Designing an antibody Fv against an anticodon-binding domain-containing protein

Target, an anticodon-binding domain-containing protein: MRKGKKAMFPLWLSPTQIRLIPVSEHFVDYAWEILDKIEEADIRVDLDDRDISMGKKIREAEKEWIPYIAVIGKEEKETGELAVRIRETGGRNNMGLDELIAEINEKTMGLPKKPLPLPKMLSKRAKFV

Starting Fv, numbered sequentially along each chain: VH: QVQLQESGPGLVAPSQSLSITCTVSGFSLTSNGVNWVRQPPGKGLEWLGMINWNGNTYYNSALKSRLSISKDNSKSQVFLKMNSLHTDDTARYYCARSLDRALEYWGQGTTLTVSS VL: DIVLTQSPASLSASVGETVTITCRASGNIDDLLAWYQQKQGKSPQLLVYYADLLADGVPSRFSGSGSGTQYSLKINSLQPEDFGSYYCQHRYDLQYTFGGGTKLEIK

In silico complex, binder last:
């Protein structure tokens, strides 16, 4: 039987490197603060601020092969950590923001960096049906 | 493959201490949390506590004074200790791995009977 | 603490029927709800997480729904292997909380 990993883009080529997913609208403003800090580190980040279920947000992020998905709720706001889903390993960790930034910067060291070519808030993106 | 297996003493007298070991394989304790859950005969599930990837512990507040959870990352083992046992502590004890705020993988459980 | 109340406590149904089990939270849990199946003598198995995501290997006849304080597990076209106990669970706080369970018996 063949061993395999999930399909994924190389991290430096992924259109979005980190997707922030607040569990409800109560955490969108906090997630936006986290987004700003990640952008300051030249990492491509977006925020799923849509009024849809957590299940839909996760399924769509997985279909897009998002390499890092960070869930933000009451626990994360209170602890100052992020609940991170990592596509490459299939694992989940609680990570500090600086730790997540450092991991991505290490894996993209010496490679080209470009800004996100799309609106950062998923609710402001065009829908194509 | 992710596996968890509990081992414990089976029968313990009241007022004694319980020690149960959860041995895990197919994942690392340095990147995953492990929980303890018990089920008295014919009753529902009760969460006891967890040890997270970084070694932080969290406990059911009603039981916190009697519980201690620790781990040995190199041996892939998680330990539950419970002091001052009562007959009401008779239950099947499970360890389970957390994923996405749910318990995705469970051990078979081990039965503890507290009887004098 | 946010408690979970399951209903019904037990129910009987025939193979091929569709059943719905409910779980009410005493406060908003932001879709952070899971469902488990426990067959007699076995460990619980995760069915649903984040209210409506099926765990790997779970048949599509199972589905979760709900939001806020009201959640449901639906089982379409019951099979003989579906009877057992069902539990809801949340982790809105740093504690896991389980509902009291629903026992599903096949007529």
């Amino acid at each position: 039987m063949r061993k395999g990993k999930k399909a994924m883009f190389p991290l430096w080529l992924s259109p979005t490197q980190i997707r922030l997913i607040p569990v409800s609208e109560h955490f969108v403003d906090y997630a936006w603060e986290i987004l700003d800090k990640i952008e300051e580190a030249d990492i491509r980040v977006d925020l799923d601020d849509r009024d849809i279920s957590m299940g839909k947000k996760i399924r769509e992020a997985e279909k897009e092969w998002i390499p890092y998905i960070a869930v933000i709720g009451k626990e994360e706001k209170e602890t100052g950590e992020l609940a991170v889903r990592i596509r490459e390993t299939g694992g989940r960790n609680n990570m500090g923001l600086d730790e997540l930034i450092a991991e991505i910067n290490e894996k993209t060291m010496g490679l080209p960096k470009k800004p996100l070519p799309l609106p950062k808030m998923l609710s402001k993106r065009a829908k194509f049906v | 493959q992710v596996q968890l297996q509990e081992s414990g003493p089976g029968l313990v007298a009241p007022s004694q201490s319980l020690s149960i070991t959860c041995t895990v394989s197919g994942f690392s304790l340095t990147s995953n949390g492990v929980n303890w859950v018990r089920q008295p005969p014919g009753k529902g599930l009760e969460w006891l506590g967890m040890i997270n990837w970084n070694g932080n512990t969290y406990y059911n507040s009603a039981l916190k004074s009697r519980l201690s959870i620790s781990k040995d990352n190199s041996k892939s083992q998680v330990f539950l200790k419970m002091n001052s046992l009562h007959t009401d502590d008779t239950a099947r004890y499970y360890c389970a791995r957390s994923l996405d705020r749910a318990l995705e993988y469970w051990g078979q459980g081990t039965t503890l009977t507290v009887s004098s | 603490d946010i408690v979970l109340t399951q209903s019904p406590a037990s129910l009987s149904a025939s193979v091929g029927e569709t059943v719905t089990i409910t779980c009410r939270a005493s406060g908003n849990i932001d879709d952070l709800l899971a469902w488990y199946q426990q067959k007699q003598g076995k460990s619980p198995q995760l069915l649903v997480y984040y209210a409506d995501l099926l765990a790997d290997g779970v048949p599509s006849r199972f589905s979760g729904s709900g939001s806020g304080t009201q959640y449901s597990l639906k089982i379409n076209s019951l099979q003989p292997e579906d009877f057992g106990s069902y539990y809801c669970q949340h982790r809105y706080d740093l504690q896991y909380t389980f509902g009291g369970g629903t026992k599903l018996e096949i007529k």

All structures and outcomes here are computed predictions, not measurements.

1. What happens with arginine in place of heavy-chain Ser98, isoleucine in place of heavy-chain Leu99, and phenylalanine in place of both light-chain Tyr50 and Asp52? On the target, Ser98 grazes Arg92, Leu99 rests against it, Tyr50 contacts Met54 and Ile58, and Asp52 pairs with Arg59.

Prediction: The effect is strongly negative, and the starting design remains the current lead. No reliable complex emerges, so the cause is unclear, though phenylalanine cannot keep the salt bridge.

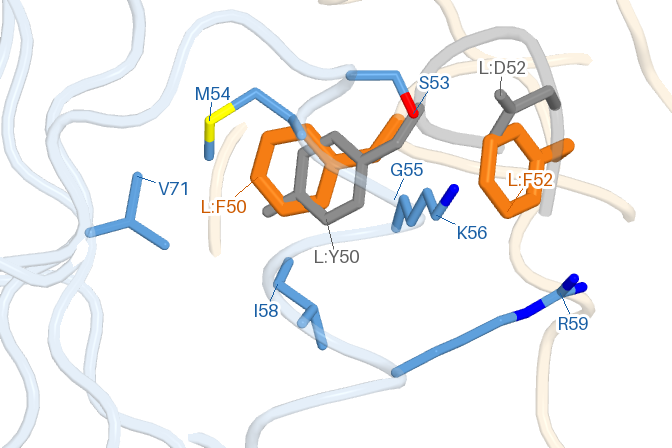
Phenylalanine in place of light-chain Tyr50 and Asp52, with old side chains gray, new ones orange, and target residues, including Met54, Ile58 and Arg59, blue. Throughout, dashed lines are the polar contacts of just the one model drawn; the description keeps to bonds found in a majority of the models.

2. What about tyrosine in place of heavy-chain Gly33 and glutamate in place of light-chain Asp52? Gly33 has no stable contact, while Asp52 pairs with target Arg59.

Prediction: Predicted binding is stronger, and this mutant becomes the current lead. Tyr33 meets target Asn94, and the longer Glu52 keeps the salt bridge while reaching target Ser53 and Gly55. Heavy-chain Arg101 and light-chain Tyr96 also gain bonds to target Glu75. Either mutation could be responsible.

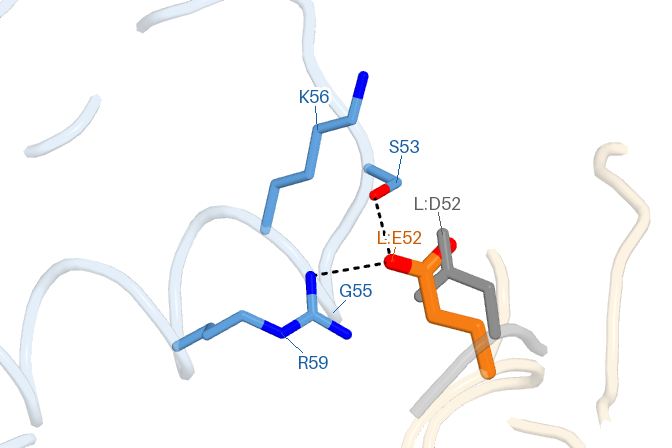
Glutamate in place of light-chain Asp52, near target Ser53, Gly55 and Arg59.

3. What follows from isoleucine in place of heavy-chain Arg101, glycine in place of heavy-chain Glu104, and lysine in place of both light-chain Arg91 and Leu94? Arg101 pairs with target Glu75 and Glu76, Arg91 and Leu94 also engage Glu75, and Glu104 has no lasting contact.

Prediction: The mutant is dropped, with much weaker predicted binding. The binder shifts, and although Lys94 makes a backbone hydrogen bond with target Glu75, both arginines' salt bridges vanish, probably a costly loss.

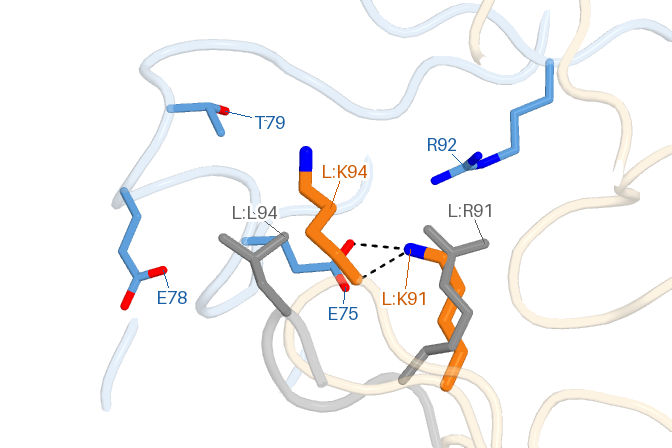
Lysine in place of light-chain Arg91 and Leu94, near target Glu75, Glu78 and Thr79.

4. How does threonine in place of heavy-chain Trp53 fare with serine in place of light-chain Asp93? Trp53 hydrogen-bonds to target Glu81 and lies against Asn94, and Asp93 touches target Lys74.

Prediction: Predicted binding is about the same, so the current lead stays. Thr53 only brushes those partners, Ser93 loses contact, and light-chain Arg91 loses its bridge to target Glu75. The large ring appears dispensable.

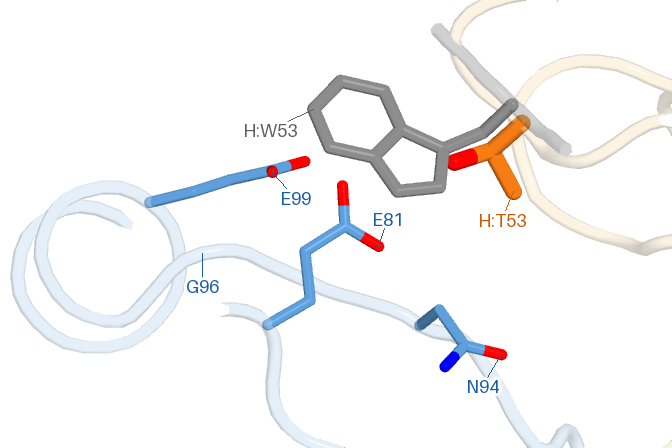
Threonine in place of heavy-chain Trp53, near target Glu81 and Asn94.

5. What comes of phenylalanine in place of heavy-chain Tyr105 and isoleucine in place of light-chain Leu94? Only Leu94 consistently touches the target, at Glu75.

Prediction: The predicted effect is negative, and neither is kept. Ile94 still touches target Glu75, but heavy-chain Arg101 and light-chain Tyr96 lose their bonds to it. Branching nearer the backbone may disturb this network.

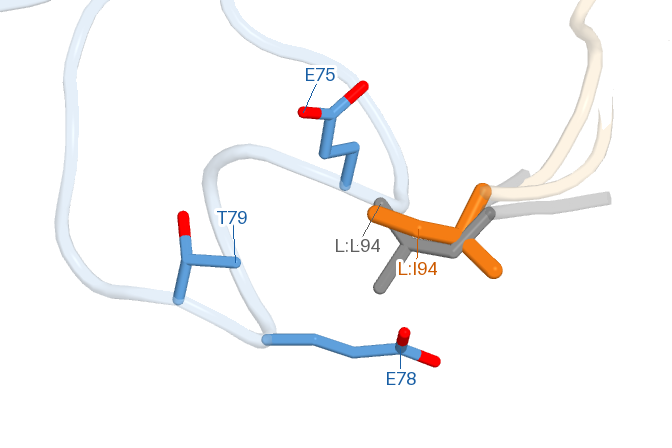
Isoleucine in place of light-chain Leu94, near target Glu75, Glu78 and Thr79.

6. What happens with leucine in place of heavy-chain Tyr58, glycine in place of heavy-chain Asp100, glutamine in place of light-chain Asp30, and isoleucine in place of light-chain Tyr49? On the target, Asp100 pairs with Arg85 and touches Arg92, Asp30 meets Val23, and the tyrosines graze Thr79 and Arg85, respectively.

Prediction: Predicted binding is far weaker, and the current lead stands. No dependable pose is found, but removing an acid beside two target arginines is a plausible cause.

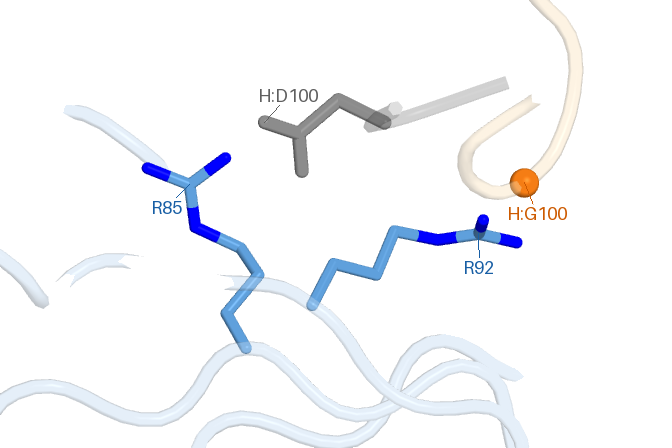
Glycine in place of heavy-chain Asp100, overlaid on the earlier design's pose near target Arg85 and Arg92.

7. What about serine in place of heavy-chain Tyr33 and isoleucine in place of light-chain Asp31? Tyr33 rests on target Asn94, and Asp31 hydrogen-bonds to the backbone of target Met54.

Prediction: A large negative predicted effect rules this mutant out. Its placement is uncertain, but serine lacks the ring and isoleucine's side chain cannot hydrogen-bond, so either could contribute.

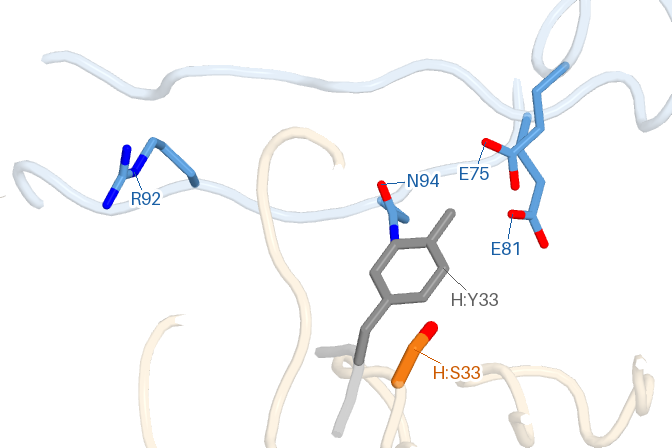
Serine in place of heavy-chain Tyr33, near target Glu81 and Asn94.

8. What results from glutamate in place of heavy-chain Asn32, threonine in place of heavy-chain Asp100, tryptophan in place of light-chain Tyr49, and lysine in place of light-chain Arg91? On the target, Asn32 skims Arg92 and Asn93, Tyr49 skims Arg85, and Asp100 and Arg91 pair with Arg85 and Glu75, respectively.

Prediction: None is kept, as predicted binding is much weaker. Without a trustworthy pose, the missing charge of Asp100 is only a suspect, shared with mutant 6.

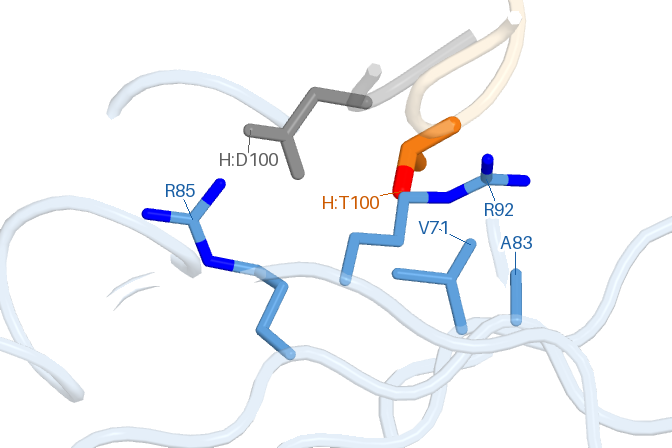
Threonine in place of heavy-chain Asp100, overlaid on the earlier design's pose near target Arg85 and Arg92.

9. How does phenylalanine in place of light-chain Tyr50 fare with alanine in place of light-chain Leu53? Tyr50 covers target Met54, Ile58 and Val71, and Leu53 lies along the target helix at Gly55, Ile58 and Arg59.

Prediction: The predicted effect is sharply negative, and both are discarded. Phe50 keeps its partners, but Ala53 loses contact and light-chain Asp31 releases target Met54. Alanine is probably too short, though the missing tyrosine hydroxyl may also matter.

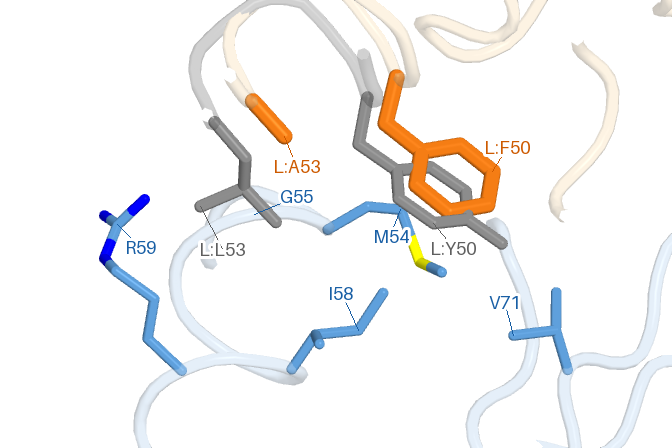
Phenylalanine in place of light-chain Tyr50 and alanine in place of light-chain Leu53, near target Met54, Ile58 and Arg59.

10. What if phenylalanine in place of light-chain Tyr50 accompanies methionine in place of heavy-chain Arg101? Tyr50 covers the same hydrophobic patch, and Arg101 bridges target Glu75 and Glu76.

Prediction: Much weaker predicted binding leaves the current lead unchanged. Met101 makes no stable contact, and Phe50 loses target Ile58. The lost positive charge is a likely cause, but it is not tested alone.

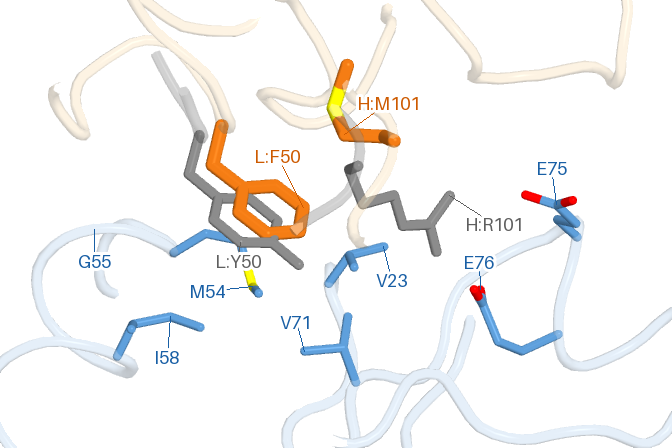
Phenylalanine in place of light-chain Tyr50 and methionine in place of heavy-chain Arg101, near target Ile58, Glu75 and Glu76.

11. What does tryptophan do in place of both heavy-chain Tyr105 and light-chain Tyr50? Tyr105 has no regular target partner, while Tyr50 contacts target Met54, Ile58 and Val71.

Prediction: The effect is strongly negative, and the mutant is set aside. Trp50 additionally reaches target Val23, but light-chain Asp30 and Asp31 lose packing, and light-chain Glu52 loses its bridge to target Arg59. The bulkier ring may displace its neighbors.

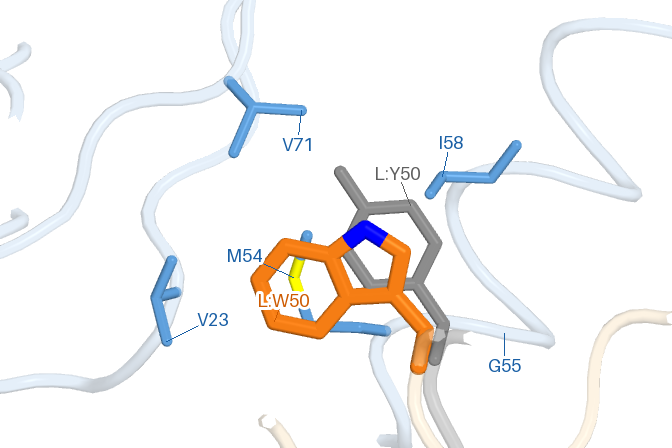
Tryptophan in place of light-chain Tyr50, near target Val23, Met54, Ile58 and Val71.

12. What follows from aspartate in place of heavy-chain Ser31, threonine in place of heavy-chain Trp53, lysine in place of heavy-chain Arg101, and asparagine in place of light-chain Asp30? On the target, Ser31 grazes Asn93 and Asn94, Trp53 contacts Glu81 and Asn94, Arg101 bridges Glu75 and Glu76, and Asp30 touches Val23.

Prediction: With stronger predicted binding, this becomes the current lead. Lys101 and Asn30 preserve the old contacts, Thr53 touches only lightly, and Asp31 sits near the like-charged target Glu99. These contacts do not explain the gain.

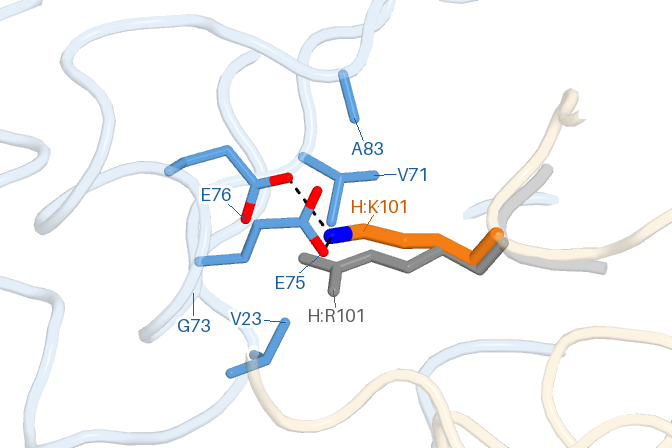
Lysine in place of heavy-chain Arg101, near target Glu75 and Glu76.

13. What about threonine in place of heavy-chain Asn52 and proline in place of light-chain Leu94? Asn52 brushes target Glu81, and Leu94 sits against target Glu75 and Thr79.

Prediction: Predicted binding is weaker, so the current lead holds. Thr52 just reaches target Thr79, and Pro94 only grazes target Glu78. Losing the leucine's packing probably hurts.

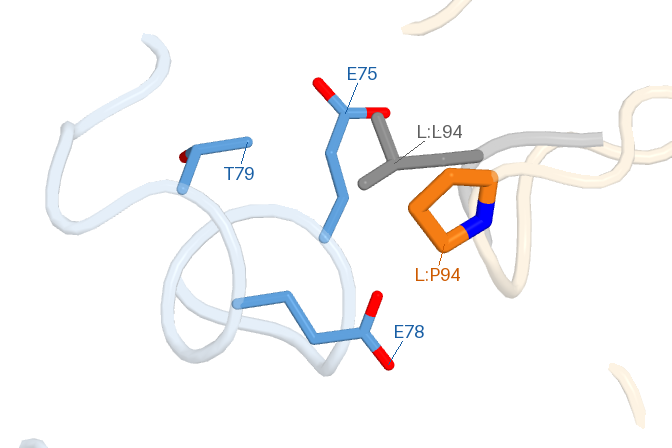
Proline in place of light-chain Leu94, near target Glu75, Glu78 and Thr79.

14. What if threonine in place of heavy-chain Asn52 accompanies alanine in place of heavy-chain Leu99? Asn52 skims target Glu81, and Leu99 leans on target Arg92.

Prediction: The predicted effect is positive, and both mutations join the current lead. Ala99 hardly contacts target Arg92, but heavy-chain Asn32 now hydrogen-bonds to that residue's backbone. Heavy-chain Tyr33 bonds to target Thr79, and heavy-chain Thr53 settles against target Glu81. Less bulk may let these loops sit closer.

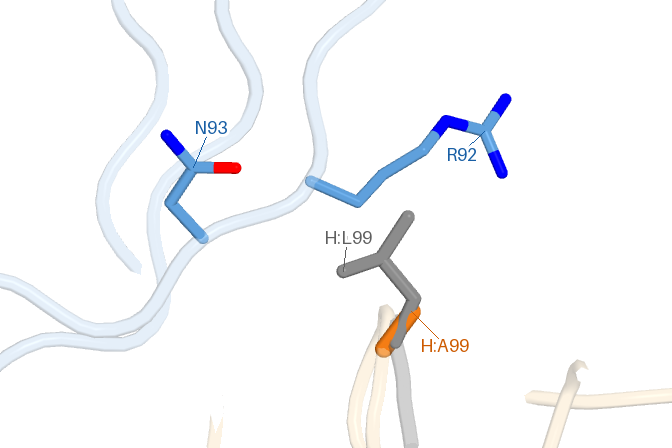
Alanine in place of heavy-chain Leu99, near target Arg92 and Asn93.

15. How does arginine in place of heavy-chain Lys101 fare with glutamate in place of heavy-chain Tyr105? Lys101 bridges target Glu75 and Glu76, while Tyr105 has no persistent contact.

Prediction: Predicted binding is essentially unchanged, and neither is adopted. Arg101 pairs only with target Glu76, and target Arg92 switches its salt bridge from heavy-chain Asp100 to Glu104. The changes may roughly cancel.

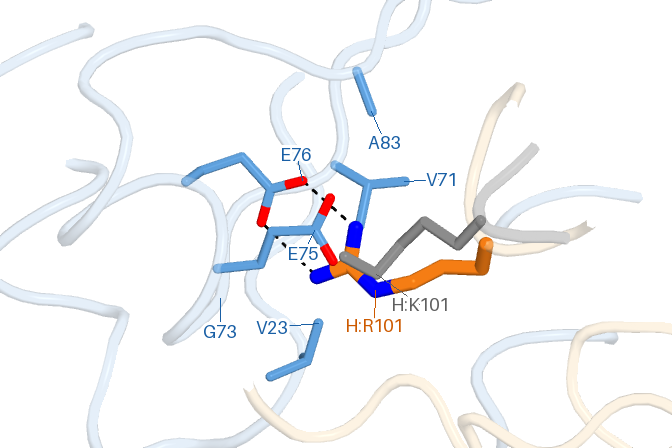
Arginine in place of heavy-chain Lys101, near target Glu75 and Glu76.

The best design is mutant 14, which also carries the mutations of mutants 2 and 12 and has far stronger predicted binding than the start: VH: QVQLQESGPGLVAPSQSLSITCTVSGFSLTDNYVNWVRQPPGKGLEWLGMITTNGNTYYNSALKSRLSISKDNSKSQVFLKMNSLHTDDTARYYCARSADKALEYWGQGTTLTVSS VL: DIVLTQSPASLSASVGETVTITCRASGNINDLLAWYQQKQGKSPQLLVYYAELLADGVPSRFSGSGSGTQYSLKINSLQPEDFGSYYCQHRYDLQYTFGGGTKLEIK

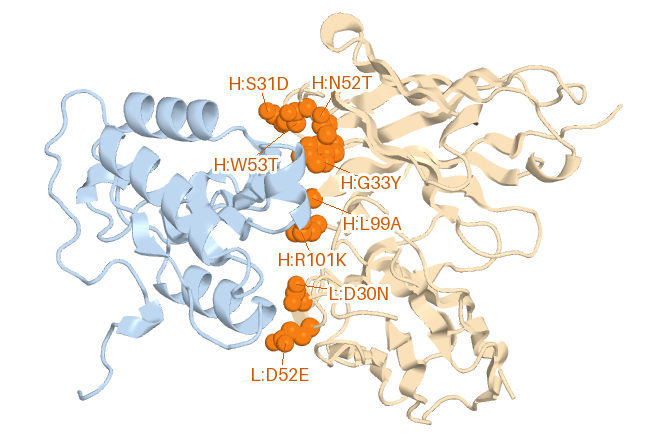
The final complex, with the target pale blue, the binder pale orange, and side chains that differ from the start as orange spheres.

The predictions favor matching the target's charges. That means lysine or arginine at heavy-chain 101 for target Glu75 and Glu76, arginine at light-chain 91 for target Glu75, aspartate at heavy-chain 100 for target Arg85 and Arg92, and an acid at light-chain 52 for target Arg59.

For packing, they favor light-chain Tyr50 and Leu53 on the target helix around Ile58, with light-chain Asp31 bonding to its backbone. They also favor light-chain Leu94 beside target Glu75, and heavy-chain Tyr33 against target Asn94. Smaller side chains are tolerated at heavy-chain 53 and 99.

They argue against neutralizing those salt bridges, shortening light-chain Leu53, or replacing light-chain Tyr50 or Leu94, even with similar residues. Because every mutant combines mutations, each single-position preference remains an inference.